# Reading a minibinder's interface with rice tropinone reductase I

Our starting design is a 93-residue minibinder. It lays its first strand alongside a target strand through backbone hydrogen bonds, while its seventh strand and the following loop rest on a largely nonpolar patch. The target is a segment of tropinone reductase I from Oryza.

Target sequence: MASSGAGRDERWILAGATALVTGGSKGIGRAIVEELVGFGSTVHTCARSEAELSRCQEELTAKGLAVSFSVCDVSVRTDREELVSRVRELFGGKLNILIFTIW

Starting design: DDDDDAPLTIAVIALEDEEDPIIAIAFDANGKQVQRRLPPNESSVTMSFNGRKFRVIKEDGEVKVIVDGDDPLDYLRVPLGSASVSIRALLAQ

Predicted starting complex, target first:
């Protein structure tokens, strides 16, 4: 989602912004997570598989990127409700950016 | 379970001022996209992208996104509140 041209301190333009990205362990969702963190956003993400999240978490930590994770099958309503409740707690009831992917 | 289908991504962005519009963007992996704004005096906006219809609804300080069809993400409620960060420059192209 980042466009051209970081000018002056635009790399931190999202400092203080909070984001939830579903499916952020791989593919386009992972790229979005990395971009948002790179602009200074606080990011929470999820995927269905703990193994996938553990691998993703290790890779992001190696890059110095701090991201929080939870396991959530977004096709399951109770999982979505738990995810939102956790995001509310984590971000003090404030969410600026919601990103989700559908197939 | 596989990635044979072309995924669609929906981004919904709430800026720090309640008088700013909510920005909704639908895009795919090919870089095609559509944007819509939900002004502060309106409660919903509809957009269409790649044959799918999306409705973004602001209700009681939360945002709900409804996707036309059988997608299990037809309904996702998330809290959107004020923040101290402006992202308008990032969204300008």
């Amino acid at each position: 989602m980042a466009s051209s041209g970081a000018g002056r301190d635009e790399r931190w333009i999202l400092a203080g912004a909070t984001a939830l990205v579903t499916g952020g362990s791989k593919g386009i969702g992972r790229a979005i997570v990395e971009e948002l963190v790179g602009f200074g956003s606080t990011v929470h993400t999820c995927a269905r598989s703990e193994a996938e999240l553990s691998r993703c978490q290790e890779e992001l930590t190696a890059k110095g990127l701090a991201v929080s994770f939870s396991v959530c099958d977004v096709s399951v309503r109770t999982d979505r409700e738990e995810l939102v409740s956790r995001v509310r707690e984590l971000f003090g009831g404030k969410l600026n950016i919601l990103i989700f992917t559908i197939w | 379970d596989d990635d044979d289908d072309a995924p669609l991504t929906i981004a919904v962005i709430a800026l720090e001022d309640e008088e700013d519009p909510i920005i909704a963007i639908a895009f795919d992996a090919n870089g095609k996209q559509v944007q819509r704004r939900l002004p502060p005096n309106e409660s919903s906006v509809t957009m269409s992208f790649n044959g799918r219809k999306f409705r973004v609804i602001k209700e009681d300080g939360e945002v709900k996104v409804i996707v036309d069809g059988d997608d299990p993400l037809d309904y996702l409620r998330v809290p959107l509140g004020s923040a101290s960060v402006s992202i308008r420059a990032l969204l300008a192209q």

Every structure and every change in binding here is computed, not measured. Each step makes substitutions in the best binder so far, which we call the template.

## Valine in place of Leu8, glycine in place of Asp20, phenylalanine in place of Leu73, arginine in place of Ala89

What's the binding verdict on these substitutions?

Result: Favorable, with stronger binding predicted. Arg89 packs against the target's Ile13 and Phe39, where alanine only grazed Ile13, and binder Leu15 gains the target's Ile97. Val8 keeps its backbone hydrogen bond to the target's Ile102 but gives up the packing. Phe73 makes only glancing contact, and Gly20 nothing steady. The added packing may explain the gain, though no substitution can claim it alone. All four enter the template.

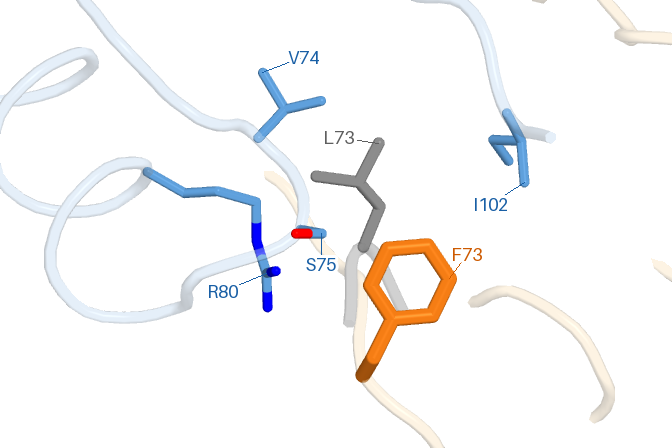
Phenylalanine in place of Leu73 near target Val74, Ser75, Arg80 and Ile102, with the old side chain gray, the new one orange and target residues blue. These views use one predicted model apiece and draw its polar contacts as dashes; the text counts only contacts that most of the models share.

## Isoleucine in place of Val65, glutamate in place of Leu76

With this pair, is binding tightened or loosened?

Result: Loosened, by the look of the prediction. Ile65 meets the target's Phe100 as valine did, but Glu76 loses leucine's packing on the target's Arg80, Leu98 and Phe100. A carboxylate is costly to bury, which probably makes it unwelcome here. The template stands.

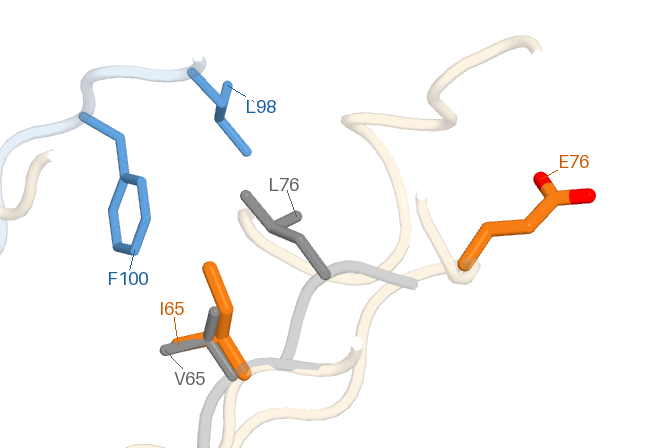
Glutamate in place of Leu76 and isoleucine in place of Val65, with target Leu98 and Phe100.

## Glutamate in place of Asp71, phenylalanine in place of Leu76

Does this combination favor binding or disfavor it?

Result: Favors it, as modelled. Phe76 keeps leucine's partners and adds the target's Val84, while binder Tyr75 gains a hydrogen bond to the target's Val74 backbone. Glu71 loses aspartate's salt bridge to the target's Arg77, so a ring filling the nonpolar patch more fully is the likelier benefit. Both substitutions join the template.

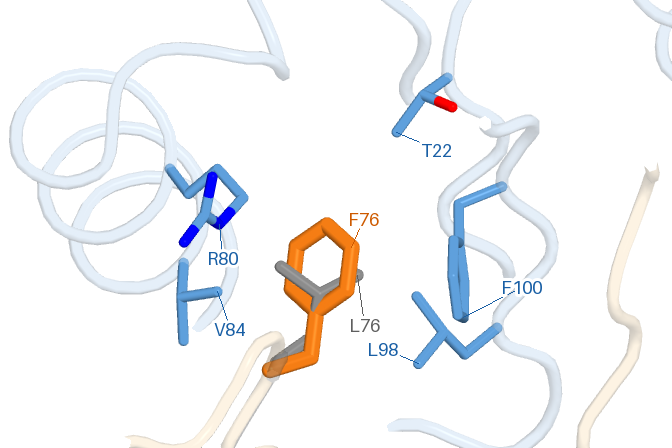
Phenylalanine in place of Leu76, among target Thr22, Arg80, Val84, Leu98 and Phe100.

## Arginine in place of Leu15, tyrosine in place of Phe76

What would you expect these to do to binding strength, if anything?

Result: Probably weaken it greatly, the prediction says. Arg15 loses the target's Ile97, Tyr76 trades the target's Val84 for Thr22, and binder Ala14 and Tyr75 each lose a hydrogen bond. Both substitutions bring polar groups to greasy surfaces, so either could be responsible. We keep the template.

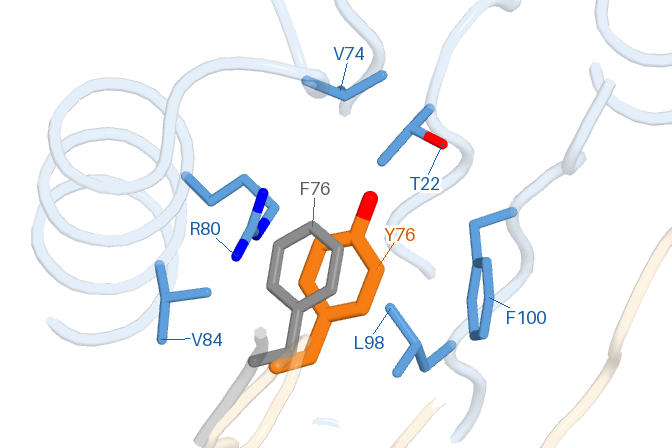
Tyrosine in place of Phe76, with target Thr22, Val74, Arg80, Val84, Leu98 and Phe100.

## Aspartate in place of Val78, proline in place of Ala83

Do these affect how the binder binds?

Result: They seem to: predicted binding weakens. Valine packed on the target's Val84, Leu95 and Leu98; the charged Asp78 holds none of them. Pro83 loses only a faint contact. The binder shifts, and its Glu62 loses a salt bridge to the target's Arg88. Neither substitution is kept.

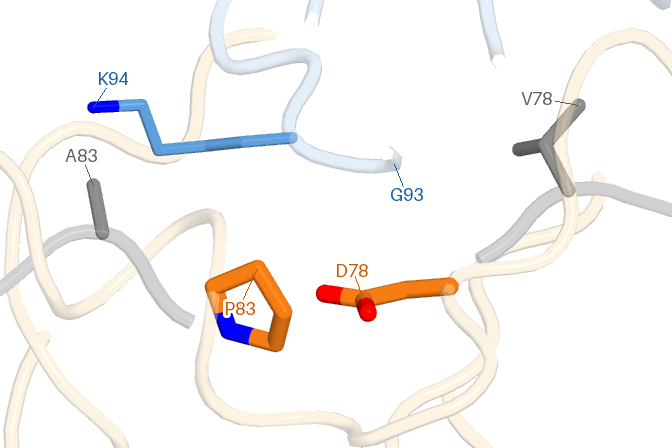
Aspartate in place of Val78 and proline in place of Ala83, with target Gly93 and Lys94.

## Glutamate in place of Pro7, lysine in place of Arg88

What's the verdict on this pair?

Result: Unfavorable, with weaker binding predicted. Glu7 adds a hydrogen bond to the target's Trp103 and packing on its Thr101. Lys88, however, only brushes the target's Trp12, perhaps because it lacks arginine's flat guanidinium group. With other contacts both gained and lost, the cause is unclear. The template is unchanged.

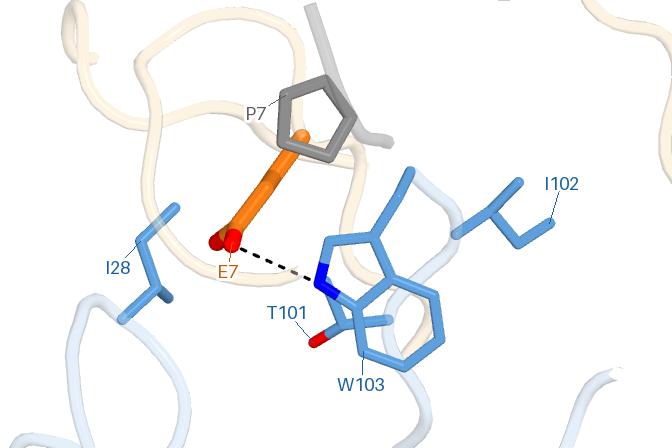
Glutamate in place of Pro7, with target Ile28, Thr101, Ile102 and Trp103.

## Methionine in place of Arg77, aspartate in place of Val78

Do these tighten binding or loosen it?

Result: Loosen it sharply, in the model. Met77 finds packing on the target's Leu95, Asn96 and Ile97, but in a shifted pose that costs binder Tyr75 its hydrogen bonds. Asp78 again gives up valine's packing, suggesting that this position needs a nonpolar side chain. Both are dropped.

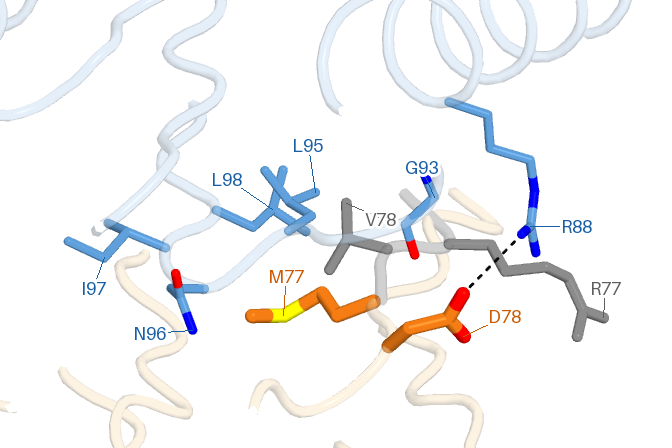
Aspartate in place of Val78 and methionine in place of Arg77, with target Arg88, Gly93 and Leu95 through Leu98.

## Methionine in place of Phe76, leucine in place of Pro79

Is binding favored or disfavored here?

Result: Strongly disfavored, by prediction. Met76 packs on the target's Leu95 and Leu98, abandoning its Arg80, Val84 and Phe100. Leu79 keeps the backbone bond to the target's Leu95 but loses proline's packing on the target's Arg88. Both rings give way to flexible chains, so shape may matter as well as greasiness. The template stays.

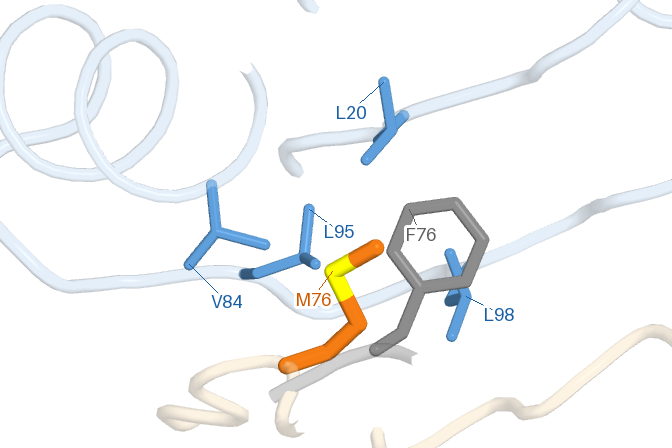
Methionine in place of Phe76, with target Leu20, Val84, Leu95 and Leu98.

## Methionine in place of Tyr75, aspartate in place of Leu80

What do you expect of binding now?

Result: It probably weakens, according to the model. Tyrosine packed on the target's Arg80, Phe100 and Ile102 and made hydrogen bonds; Met75 packs only on the target's Leu98. Asp80 loses leucine's hold on the target's Leu95, Asn96 and Ile97. The pose shifts, and new packing by binder Phe73 apparently cannot compensate. Neither is adopted.

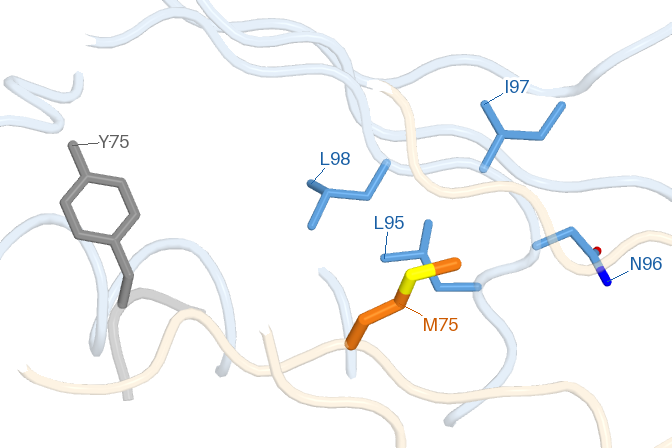
Methionine in place of Tyr75, with target Leu95 through Leu98.

## Methionine in place of Ile13, glycine in place of Glu62, alanine in place of Gly81, glutamate in place of Ser82

Tell me whether these affect binding.

Result: They seem to: computed binding weakens. Met13 keeps the target's Ile97, and Ala81 adds contacts with the target's Lys94 and Asn96, while Glu82 lets go of that lysine. Gly62 removes the salt bridge to the target's Arg88, one plausible cost among several. The template holds.

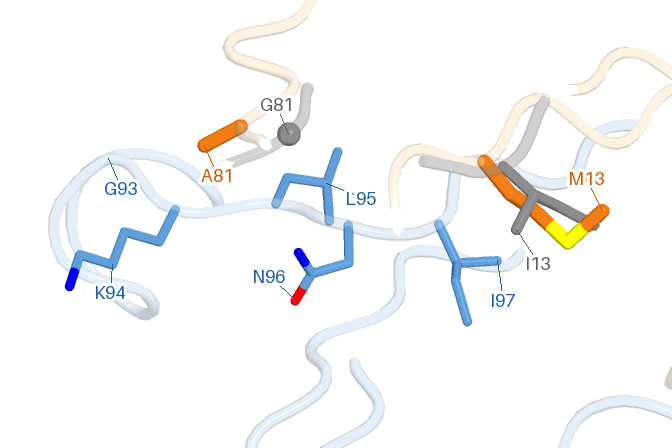
Alanine in place of Gly81 and methionine in place of Ile13, with target Gly93 through Ile97.

## Glutamate in place of Asp5, isoleucine in place of Val8, phenylalanine in place of Leu15, valine in place of Phe76

What's the binding verdict on this set?

Result: Very unfavorable, with much weaker binding predicted. Val76 loses all the ring's contacts, presumably being too short, and Phe15 loses the target's Ile97 despite being nonpolar. Ile8 keeps its backbone bond, Glu5 loses a marginal contact, and the pose shifts. None is carried forward.

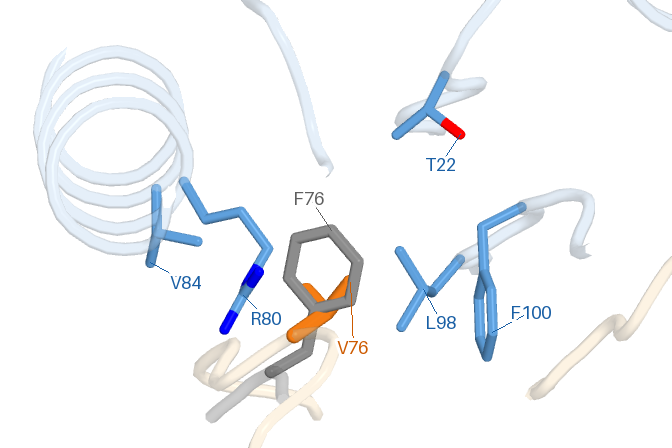
Valine in place of Phe76, with target Thr22, Arg80, Val84, Leu98 and Phe100.

## Valine in place of Ile10, isoleucine in place of Ser82, threonine in place of Arg88, isoleucine in place of Leu91

Is binding tightened or loosened by these?

Result: Loosened, the model suggests. Val10 preserves its contacts with the target's Phe100, Ile82 trades packing on the target's Lys94 for a backbone bond to Asn96, and Ile91 loses a fleeting touch. Thr88 loses the target's Trp12, which again hints that arginine suits that ring. We retain the template.

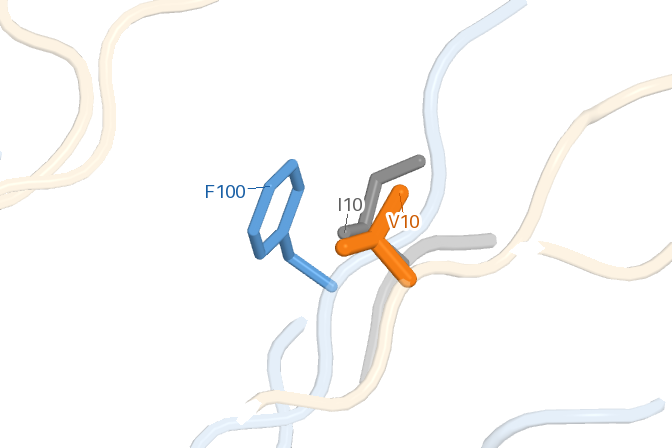
Valine in place of Ile10, beside target Phe100.

## Asparagine in place of Val8, methionine in place of Ala14, aspartate in place of Phe27, phenylalanine in place of Leu80

Do these favor binding or disfavor it?

Result: Disfavor it heavily, as computed. The strand pairing slips: binder Ile10 bonds to the target's Ile102 instead of Phe100, Met14 to the target's Leu98 instead of Asn96, and Asn8 loses its backbone bond. Asp27 loses light contacts, while Phe80 keeps leucine's partners and adds Leu98. The slipped register is the likely cost, and the template stays.

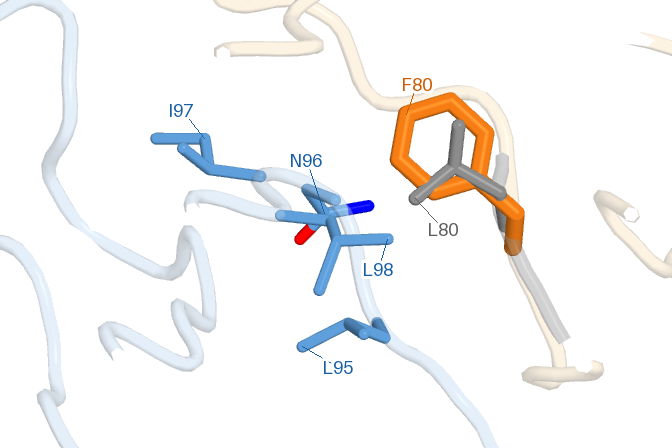
Phenylalanine in place of Leu80, with target Leu95 through Leu98.

## Valine in place of Phe76, valine in place of Leu80

What would you expect two valines to do?

Result: Probably weaken binding a great deal, by prediction. Neither holds a steady target contact, the pose shifts, and binder Tyr75 loses the target's Val74 and Arg80. Both positions remain nonpolar, so lost reach is the natural inference. The pair is set aside.

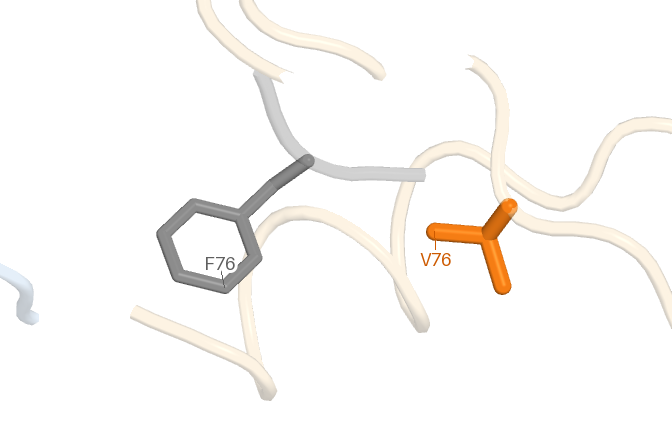
Valine in place of Phe76, with the old binder overlaid on the new pose and no target residue near enough to draw.

## Tyrosine in place of Phe54, tryptophan in place of Tyr75, serine in place of Pro79, serine in place of Ala83

Does this set affect binding?

Result: It seems to: modelled binding weakens. Tyr54 still packs on the target's Ile102, and Ser83 loses little. Trp75 keeps tyrosine's packing but not its bond to the target's Val74. Ser79 hydrogen-bonds to the target's Arg88, yet loses proline's packing and the backbone bond to the target's Leu95, plausibly a poor trade. The template is unchanged.

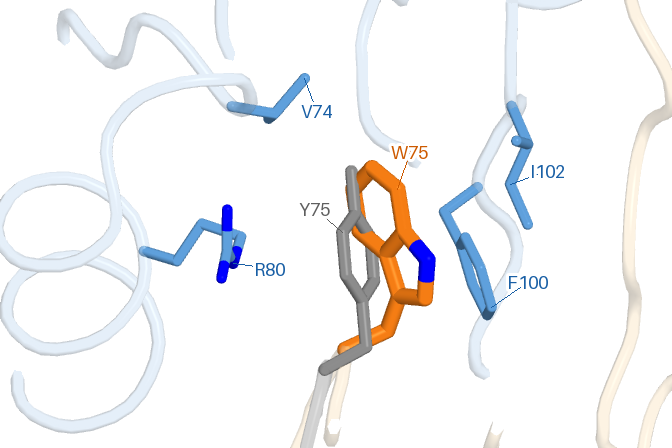
Tryptophan in place of Tyr75, with target Val74, Arg80, Phe100 and Ile102.

## Tryptophan in place of Glu62, tyrosine in place of Arg77

What's the verdict on two more aromatic rings?

Result: Unfavorable, with weaker binding expected. Trp62 packs on the target's Arg88 but cannot pair with its charge, and Tyr77 only skims the target's Val84. Binder Asp74 gains a salt bridge to the target's Arg80, while Tyr75 loses packing and a hydrogen bond, apparently a net loss. Neither ring is kept.

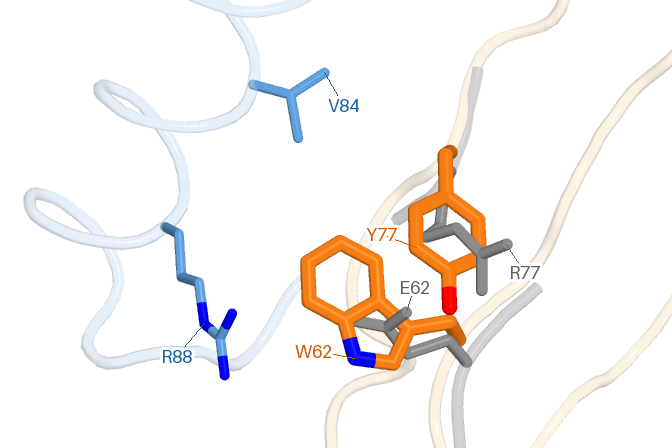
Tryptophan in place of Glu62 and tyrosine in place of Arg77, with target Val84 and Arg88.

## Isoleucine in place of Tyr75, glutamine in place of Phe76, methionine in place of Pro79, aspartate in place of Leu80

With these four, is binding tightened or loosened?

Result: Greatly loosened, in the prediction. All four positions lose steady contact, the pose shifts, and binder Val78 loses the target's Val84 and Leu98. Removing both aromatic rings and adding polar groups probably dismantles the nonpolar core. The template stands.

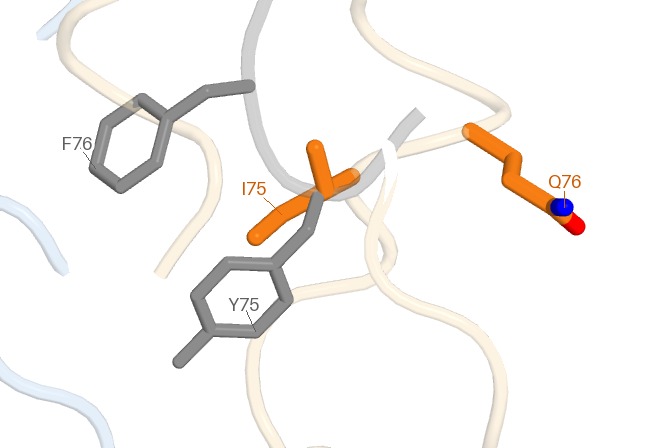
Glutamine in place of Phe76 and isoleucine in place of Tyr75, with no target residue near enough to draw.

## Methionine in place of Ala29, glutamine in place of Arg77

Does this pair favor binding or disfavor it?

Result: Disfavors it, as modelled. Both positions only graze the target, before and after, so their own contacts explain little. Elsewhere, binder Arg52 loses the target's Ile102 and Tyr75 its bond to the target's Val74, while binder Gly81 gains a hydrogen bond. Neither substitution is kept.

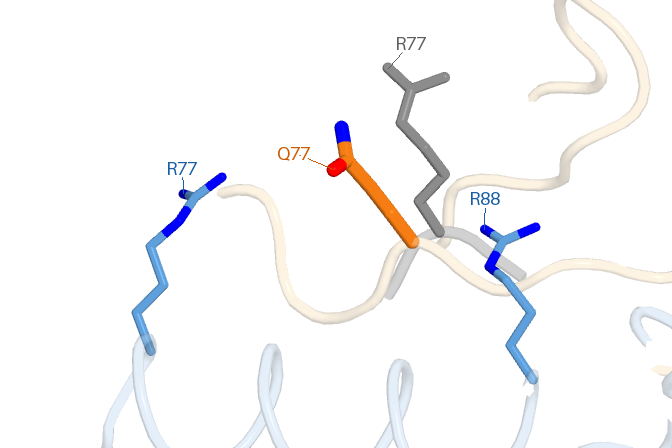
Glutamine in place of Arg77, with the target's own Arg77 and Arg88.

## What the target asks of a binder

The best design is the template from the third step, predicted to bind far better than the start, with a confidently modelled interface. It carries Val8, Gly20, Glu71, Phe73, Phe76 and Arg89.

Final design: DDDDDAPVTIAVIALEDEEGPIIAIAFDANGKQVQRRLPPNESSVTMSFNGRKFRVIKEDGEVKVIVDGDEPFDYFRVPLGSASVSIRRLLAQ

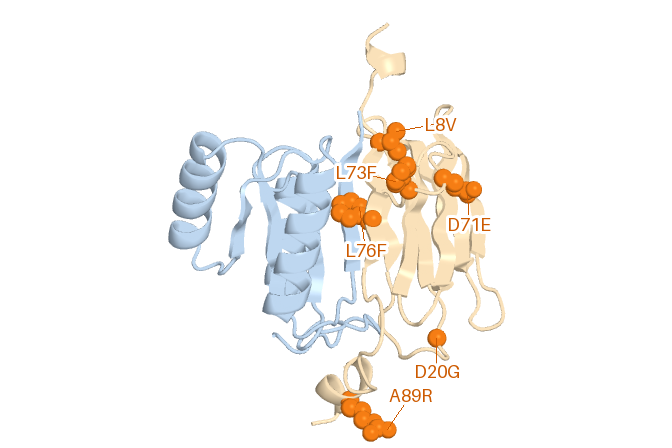
The final complex, target pale blue and binder pale orange, with side chains that differ from the start as orange spheres.

Because substitutions always came in groups, each preference is an inference. The predictions favor keeping binder residues 8 to 14 paired in register with the target's Asn96 to Ile102. Beside that strand, they favor phenylalanine at binder position 76, against the target's Arg80, Val84, Leu98 and Phe100, and tyrosine at 75 for packing and hydrogen bonding together. Binder Val78, Pro79 and Leu80 cover the surface around the target's Leu95, and binder Leu15 meets its Ile97.

At the edges, the predictions favor binder Glu62 opposite the target's Arg88, and binder Arg88 against the target's Trp12. They disfavor charge at binder positions 15, 76, 78 and 80, side chains as short as valine at 76 or 80, and new contacts bought at the price of shifting the pose.